# A helical minibinder against a DUF2541 protein

The target is a DUF2541 domain-containing protein from Sphingomonadales, and the sequence used may represent only one domain of it.

Target sequence: MKILPFLVLSLGATALGTATAAQAQAGWRTVGYKTVSRGSDRDTINLRGNMRDRQIRVCALNRPIHFTRLTVRFQNGGVQDLPVRRILNAGTCTAPQKLNGQRRNIAAVNMTYSRFAPGTLPIIRVQAR

The starting design is a 63-residue minibinder with three helices.

Starting sequence: EEEEEEIEEEIERKFLELFKKVAEGDEDYAEEFTKFLNKVLEEYPELIDKFDRYLIELSKEAQ

The two are predicted to dock like this:
């Protein structure tokens, strides 16, 4: 009858399956709000953050908004036209729009939209990440 | 503290008052509400998340 078992002893630290460090939710950061008045068919949101961002989106919070043009101006003066020419339903956002280059400081967001009927003033939220 | 809670309640009441004006289409309040929201965004980030939800949900009630 043979003797068996013995130790396998390893003193090493167990391999840490390091957590993929808990993914900080790569969420959207709100960078500005704008309430649209009916007498204005275009607006600019000046951003005051000094953050470098890779993507931007705009959201219609409380009523549909028909964007006819959406552009971003960067701190260095560059301009990027975002291809959003559609009605955005209340509570929805544009698809994420990648900014040209890697990470850019956004200076302003310029928006042009169709007139809207009298009633509730539209509220726009601009987000970046 | 209790003063912070009272301040937040005052801010929430002002949000509801201003949003009611904007929801009624009172254009005299558009710039004021814009400034208010952006100030809350900078100074009270926890409240802005709450207000963001209100803006979406209250519009469904026509309020």
């Amino acid at each position: 009858m043979k003797i068996l078992p013995f130790l396998v002893l390893s003193l090493g630290a167990t391999a840490l399956g390091t957590a993929t460090a808990a993914q900080a939710q790569a969420g959207w950061r709100t960078v500005g709000y704008k309430t649209v008045s009916r007498g204005s068919d275009r607006d600019t949101i000046n951003l005051r953050g000094n953050m470098r961002d890779r993507q931007i989106r705009v959201c219609a919070l409380n009523r549909p908004i028909h964007f006819t043009r959406l552009t971003v101006r960067f701190q260095n003066g560059g301009v990027q036209d975002l291809p959003v020419r559609r009605i955005l339903n209340a509570g929805t956002c544009t698809a994420p729009q990648k900014l040209n280059g890697q990470r850019r400081n956004i200076a302003a967001v310029n928006m042009t939209y169709s007139r809207f009927a009298p009633g509730t003033l539209p509220i726009i939220r601009v987000q970046a990440r | 503290e209790e003063e912070e809670e009272e301040i937040e309640e005052e801010i929430e009441r002002k949000f509801l008052e201003l949003f009611k004006k904007v929801a009624e289409g009172d254009e005299d309040y558009a710039e004021e509400f814009t400034k208010f929201l952006n100030k809350v965004l900078e100074e009270y980030p926890e409240l802005i998340d709450k207000f963001d939800r209100y803006l979406i949900e209250l519009s469904k009630e026509a309020q």

The site on the target combines strand residues (Thr30 to Thr35, Ile123 and Arg125) with loop residues (Ser37 to Gly39, Arg48, Leu61, Asn62 and Gly119 to Leu121). Each round applies substitutions to the current lead, the best design so far. Every structure and binding outcome described here is computed rather than measured.

## Round 1. F33L/L55Q/I56A

Computed against the starting design, F33L/L55Q/I56A is negative for binding. On helix 2, the binder's Leu33 still rests against target Ile123, as phenylalanine did. On helix 3, Gln55 keeps leucine's contact with target Leu61 but loses Ile123, and Ala56 no longer reaches Leu61. Binder Phe19 gains a contact with target Asn62. Poorer coverage of a nonpolar patch is a plausible cause, though no single substitution can be blamed. The starting design remains the current lead.

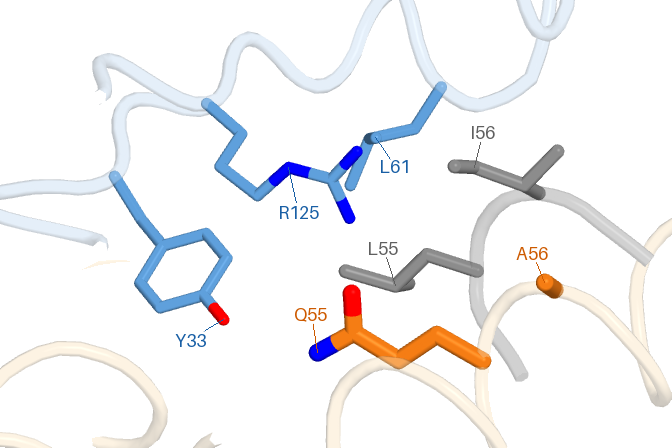
L55Q and I56A near target Tyr33, Leu61 and Arg125, with the old binder laid onto the new pose; old side chains are gray, new ones orange and target residues blue. These views use one predicted model apiece and draw its polar contacts as dashes; the discussion ignores those that don't recur across predictions.

## Round 2. A23L

For A23L, the predicted consequence for complex formation is little or no difference. This helix 1 position hydrogen-bonds through its backbone to target Thr120 both before and after, which may explain why a larger side chain is tolerated. Elsewhere, binder Leu55 gains target Tyr33 while binder Glu27 loses target Leu121. The substitution is not retained.

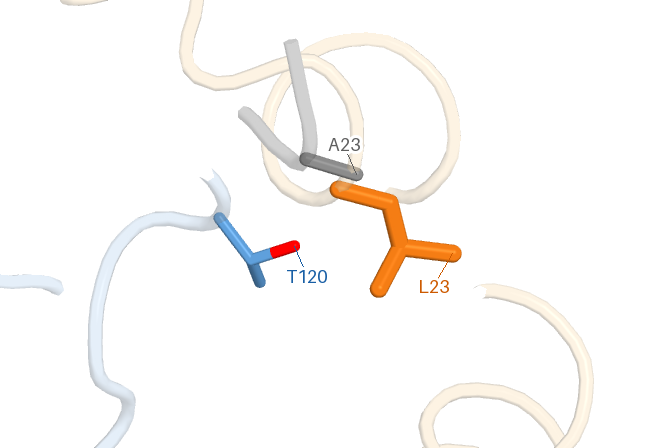
A23L beside target Thr120.

## Round 3. G25L/E27W/A30R

Once G25L/E27W/A30R is made, the predicted interaction is severely undermined. No reliable bound arrangement emerges, so only the old contacts can be read. The binder's loop residue Gly25 grazes target Gly119 to Leu121. On helix 2, Glu27 lies against target Ser37, Arg38 and Leu121 and hydrogen-bonds to the Arg38 backbone, while Ala30 sits on target Thr35. All the replacements are bulkier, so crowding is a reasonable inference. The variant is discarded.

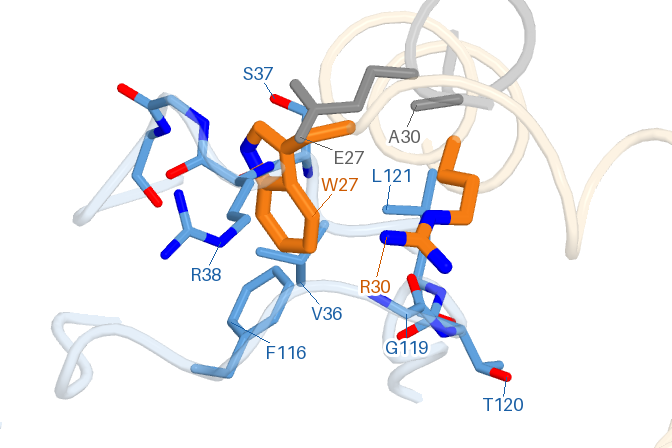
E27W and A30R laid onto the earlier pose, near target residues including Ser37, Arg38 and Leu121.

## Round 4. L55E

If the binder is edited by L55E, it is expected to bind less strongly. Leucine touches target Leu61 and Ile123, whereas glutamate touches only Leu61, like glutamine in round 1. A carboxylate is costly to strip of water, and these hydrocarbon side chains offer nothing in return. The isolated change suggests that binder position 55 needs a nonpolar residue, and leucine stays.

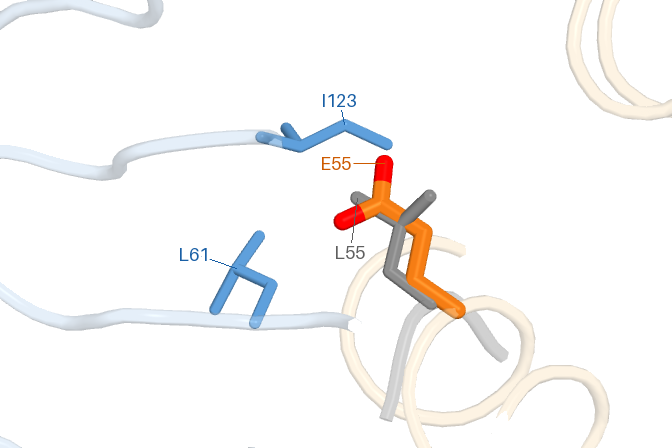
L55E with target Leu61 and Ile123, the old binder laid onto the new pose.

## Round 5. A30F/D52E/I56L

The binder receives A30F/D52E/I56L, and predicted binding declines steeply. Phe30 adds target Leu121 to alanine's contact with Thr35. On helix 3, Glu52 preserves aspartate's hydrogen bond to target Tyr33 and salt bridge with Arg125, but Leu56 only brushes target Leu61.

The binder also shifts: its Val22 loses both packing and a backbone-to-backbone hydrogen bond with target Leu121, and its Leu55 leaves Leu61. The larger side chains may gain local contacts at the expense of the overall fit. None is kept.

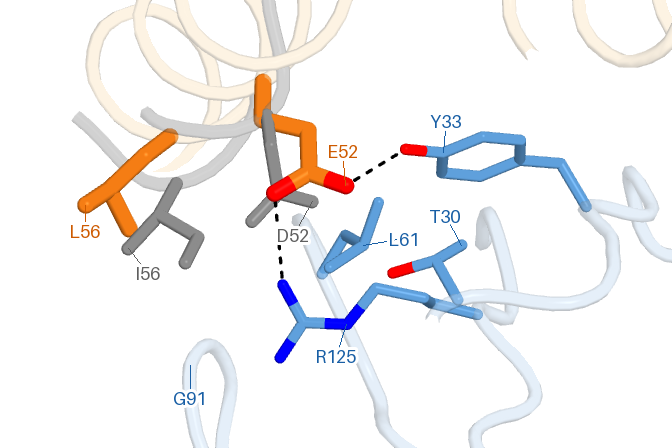
D52E and I56L near target Tyr33, Leu61 and Arg125.

## Round 6. I48L

Given I48L, expected binding is essentially unaltered. Either isomer at this helix 3 position lies against target Tyr33, so the aromatic ring appears indifferent to where the side chain branches. The current lead keeps isoleucine.

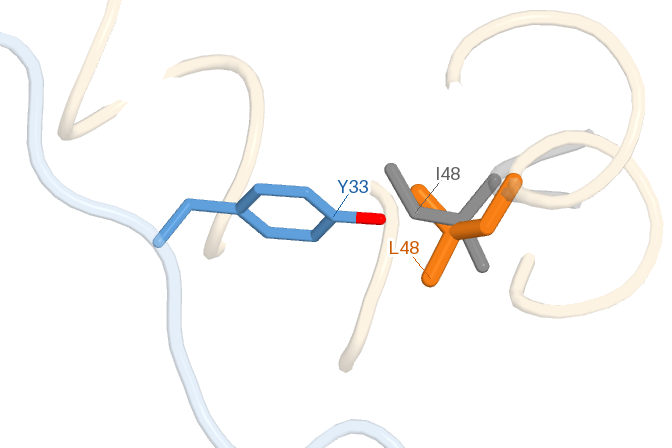
I48L against target Tyr33, the old binder laid onto the new pose.

## Round 7. A23L/L41V/L55I

Relative to the current lead, A23L/L41V/L55I is computed to be positive for binding. Leu23 retains the backbone bond to target Thr120. Val41, on helix 2, covers target Thr30, Val31 and Tyr33 as leucine did, and Ile55 adds target Asn62 to Leu61 and Ile123. Binder Ile48 now reaches target Thr30, while binder Glu27 and Asn38 lose their packing against target Leu121 and Tyr33, respectively.

Because A23L alone is neutral, the benefit may come from a closer fit of the β-branched residues at 41 and 55, but neither is tested alone. This variant becomes the current lead.

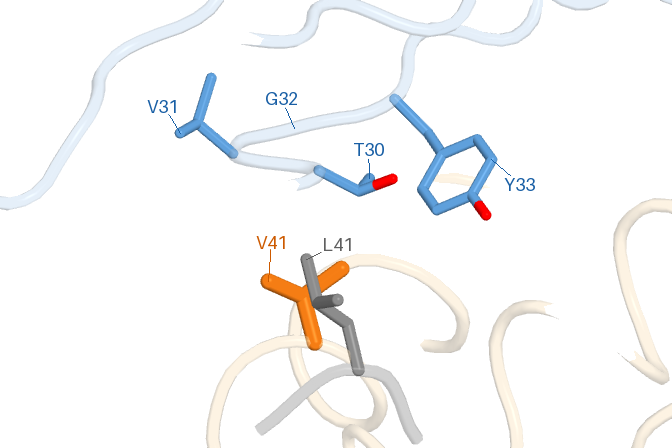
L41V against target Thr30, Val31, Gly32 and Tyr33.

## Round 8. I56V

The modelled effect of I56V on complex formation is negligible. The binder's isoleucine rests on target Leu61, while the shorter valine scarcely reaches it. This contact therefore seems to contribute little by itself. Ile56 is retained.

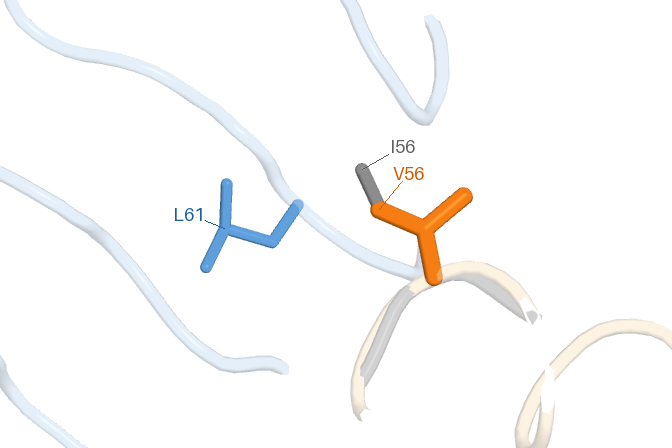
I56V beside target Leu61.

## Round 9. G25Q/E27T/I56N

With G25Q/E27T/I56N in place, the modelled interaction is greatly weakened. Gln25 presses on target Thr120, which glycine only skimmed. Thr27 hydrogen-bonds to target Arg38 but gives up glutamate's packing against Ser37 and Arg38, and Asn56 leaves target Leu61.

The binder moves. Its Asp52 and Ser59 find new hydrogen bonds, but its Phe19 loses target Ile123, and its Val22 loses target Thr35 and the backbone bond to Leu121. As in round 5, the new contacts apparently cannot compensate for displacing helix 1. The current lead stands.

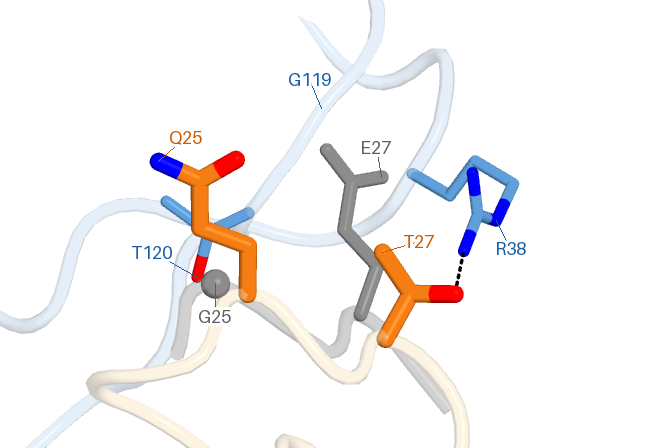
E27T and G25Q near target Arg38, Gly119 and Thr120, the old binder laid onto the new pose.

## Round 10. V41E

A binder carrying V41E is predicted to hold the target less strongly. Valine spans target Thr30, Val31 and Tyr33, but glutamate keeps only Thr30. Binder Ile48 also loses Thr30, although binder Phe33 gains target Thr35. The carboxylate probably favors water over this uncharged stretch of strand, and Val41 stays.

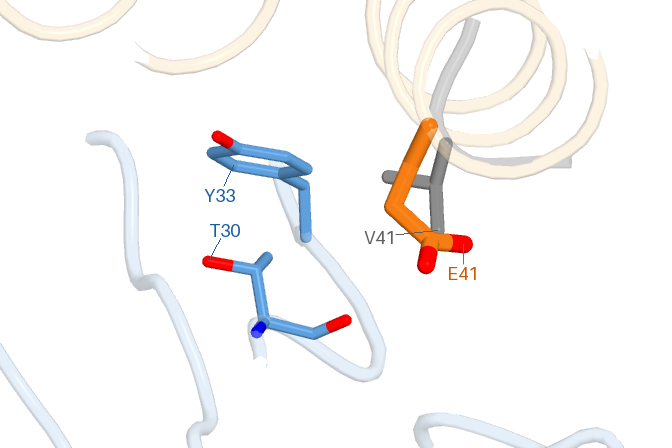
V41E with target Thr30 and Tyr33, the old binder laid onto the new pose.

## Round 11. E1S

The substitution E1S is made, and the computed outcome for binding is an improvement. Neither glutamate nor serine at the binder's N-terminus touches the target consistently, so the contacts do not explain the result. Ser1 is carried into the current lead.

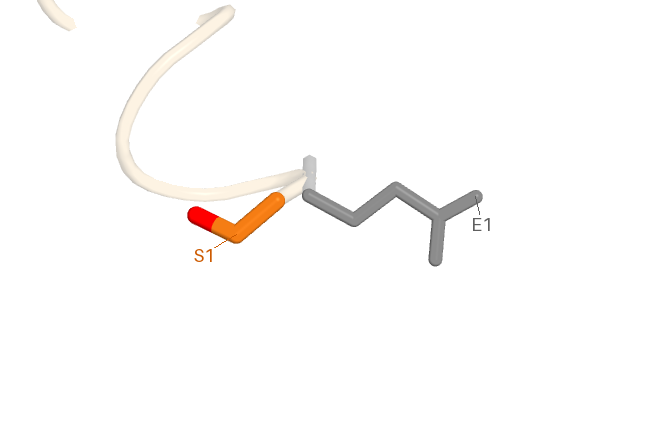
E1S, with no target residue close enough to be drawn.

## Round 12. F19L/D26N/F33H

Given F19L/D26N/F33H, binding is expected to stay about the same. On helix 1, Leu19 largely withdraws from target Ile123, and the loop residue Asn26 grazes target Leu121 as aspartate did. His33 keeps phenylalanine's contact with Ile123 and adds packing and a hydrogen bond with target Thr35.

Meanwhile, binder Thr34 loses a hydrogen bond to Thr35, and binder Ile55 and Ile56 lose target Asn62 and Leu61, respectively. Gains and losses may cancel. The set is not adopted.

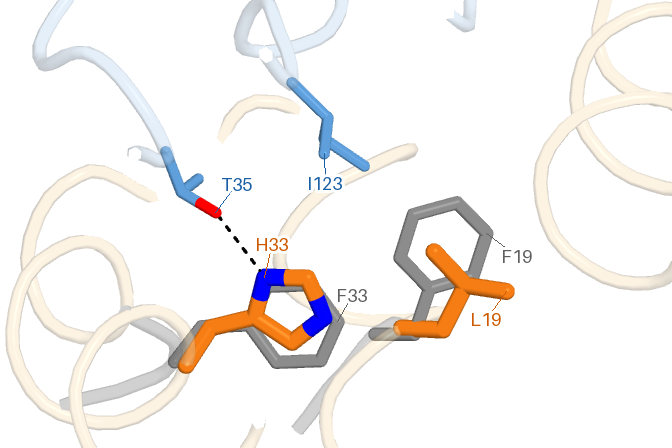
F33H and F19L with target Thr35 and Ile123.

## Round 13. N38M

Compared with the current lead, N38M is computed to be flat for binding. On helix 2, the binder's asparagine hydrogen-bonds to the backbone of target Tyr33, whereas methionine lies against Gly32. Either the bond is worth little or the new packing replaces it. Asn38 remains.

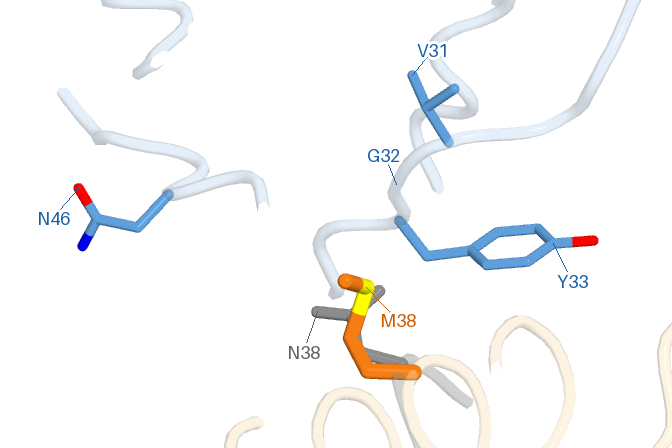
N38M near target Val31, Gly32, Tyr33 and Asn46.

## Round 14. F33Y/L37Q/D52M

For F33Y/L37Q/D52M, the predicted consequence is a large loss of binding. The binder's Tyr33 lacks phenylalanine's contact with target Ile123. Gln37, on helix 2, stays against the target's Tyr33 and adds a hydrogen bond to Thr35. Met52 touches target Tyr33 and Ile123, but can form neither aspartate's hydrogen bond nor its salt bridge with Arg125.

The binder repositions, gaining a salt bridge from its Glu31 to target Lys34 while its Ile55 leaves target Leu61. Exchanging polar and nonpolar groups probably spoils the match to this surface, though the individual effects cannot be separated. The variant is dropped.

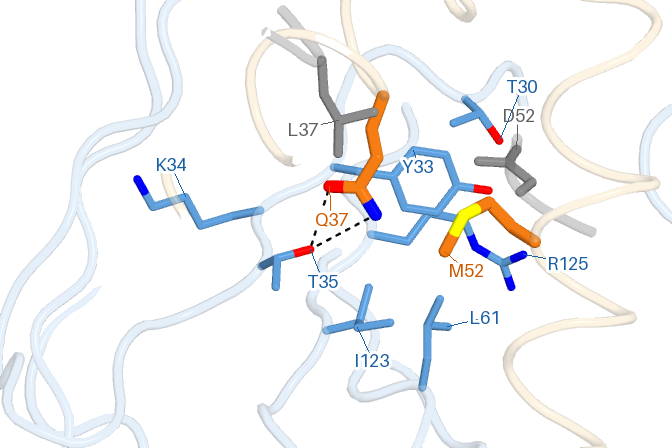
D52M and L37Q near target Tyr33, Thr35, Ile123 and Arg125.

## Round 15. D52N

Once D52N is introduced, the predicted interaction is weakened. Asparagine still hydrogen-bonds to target Tyr33 and touches Arg125, but the salt bridge disappears. Binder Val41 and Ile56 also lose target Val31 and Leu61, respectively. Since aspartate and asparagine are nearly the same size, the missing charge is the likeliest cause. Asp52 is kept.

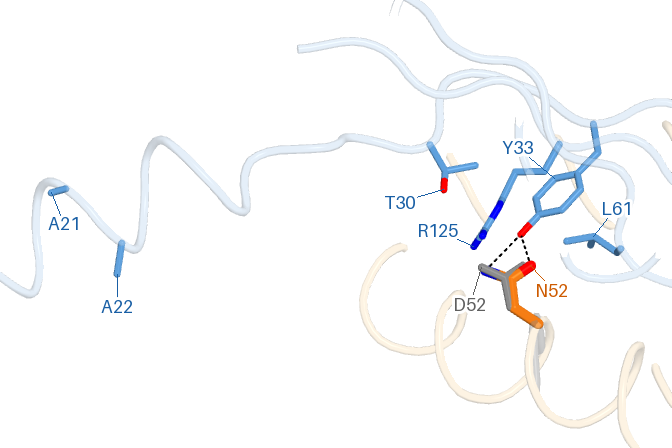
D52N near target residues including Tyr33, Leu61 and Arg125.

## Round 16. L23K/E27D/I55L

If edited by L23K/E27D/I55L, the binder is expected to bind less strongly. Lys23 preserves the backbone bond to target Thr120, and Asp27 reproduces glutamate's contacts with target Ser37 and Arg38. Leu55 keeps target Leu61 but loses Asn62 and Ile123, and binder Ser59 loses its hydrogen bond to Asn62. The lost contacts point toward position 55, in keeping with round 7, but the other substitutions may contribute. The current lead is unchanged.

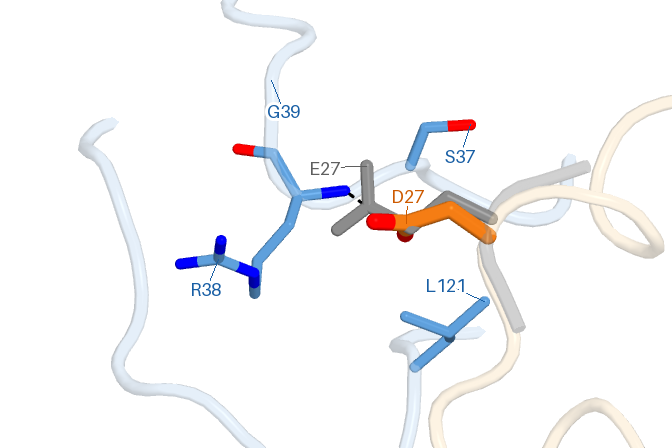
E27D with target Ser37, Arg38, Gly39 and Leu121.

## The final design

The best design is that of round 11, carrying E1S/A23L/L41V/L55I. Its modelled interface is confident, and its predicted binding is far better than that of the starting design.

Final sequence: SEEEEEIEEEIERKFLELFKKVLEGDEDYAEEFTKFLNKVVEEYPELIDKFDRYIIELSKEAQ

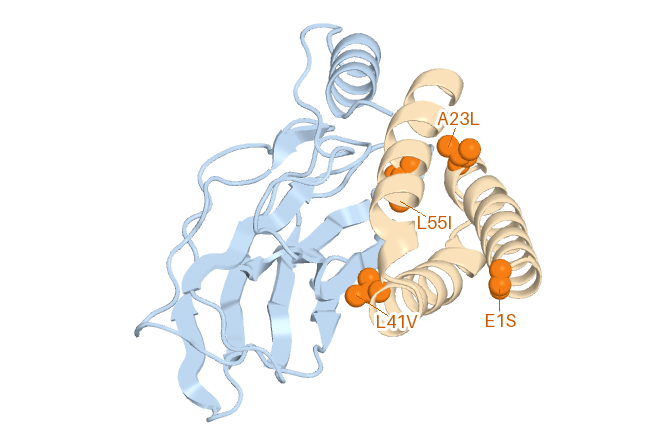
The final complex, with the target pale blue, the binder pale orange and side chains that differ from the start as orange spheres.

## What this target wants from a binder

The predictions favor nonpolar side chains over two patches. Binder Val41, with Leu37 and Ile48, covers the region of target Thr30, Val31 and Tyr33. Binder Ile55 spans target Leu61, Asn62 and Ile123, with Phe19 and Phe33 also meeting Ile123. Glutamate at either 41 or 55 is disfavored. Between the patches, binder position 52 is best as aspartate, pairing with target Arg125 and hydrogen-bonding to Tyr33, and its neutral amide is a poorer substitute.

The favored designs also keep binder Val22 bonded to the backbone of target Leu121, and binder Glu27 against target Ser37 and Arg38. Enlarging binder Gly25 or Ala30 is best avoided, although that evidence comes only from combined substitutions. There is more freedom at binder positions 23, 38, 48 and 56, where the single substitutions tried leave predicted binding about the same. Serine is preferred to glutamate at position 1, for reasons the interface does not reveal.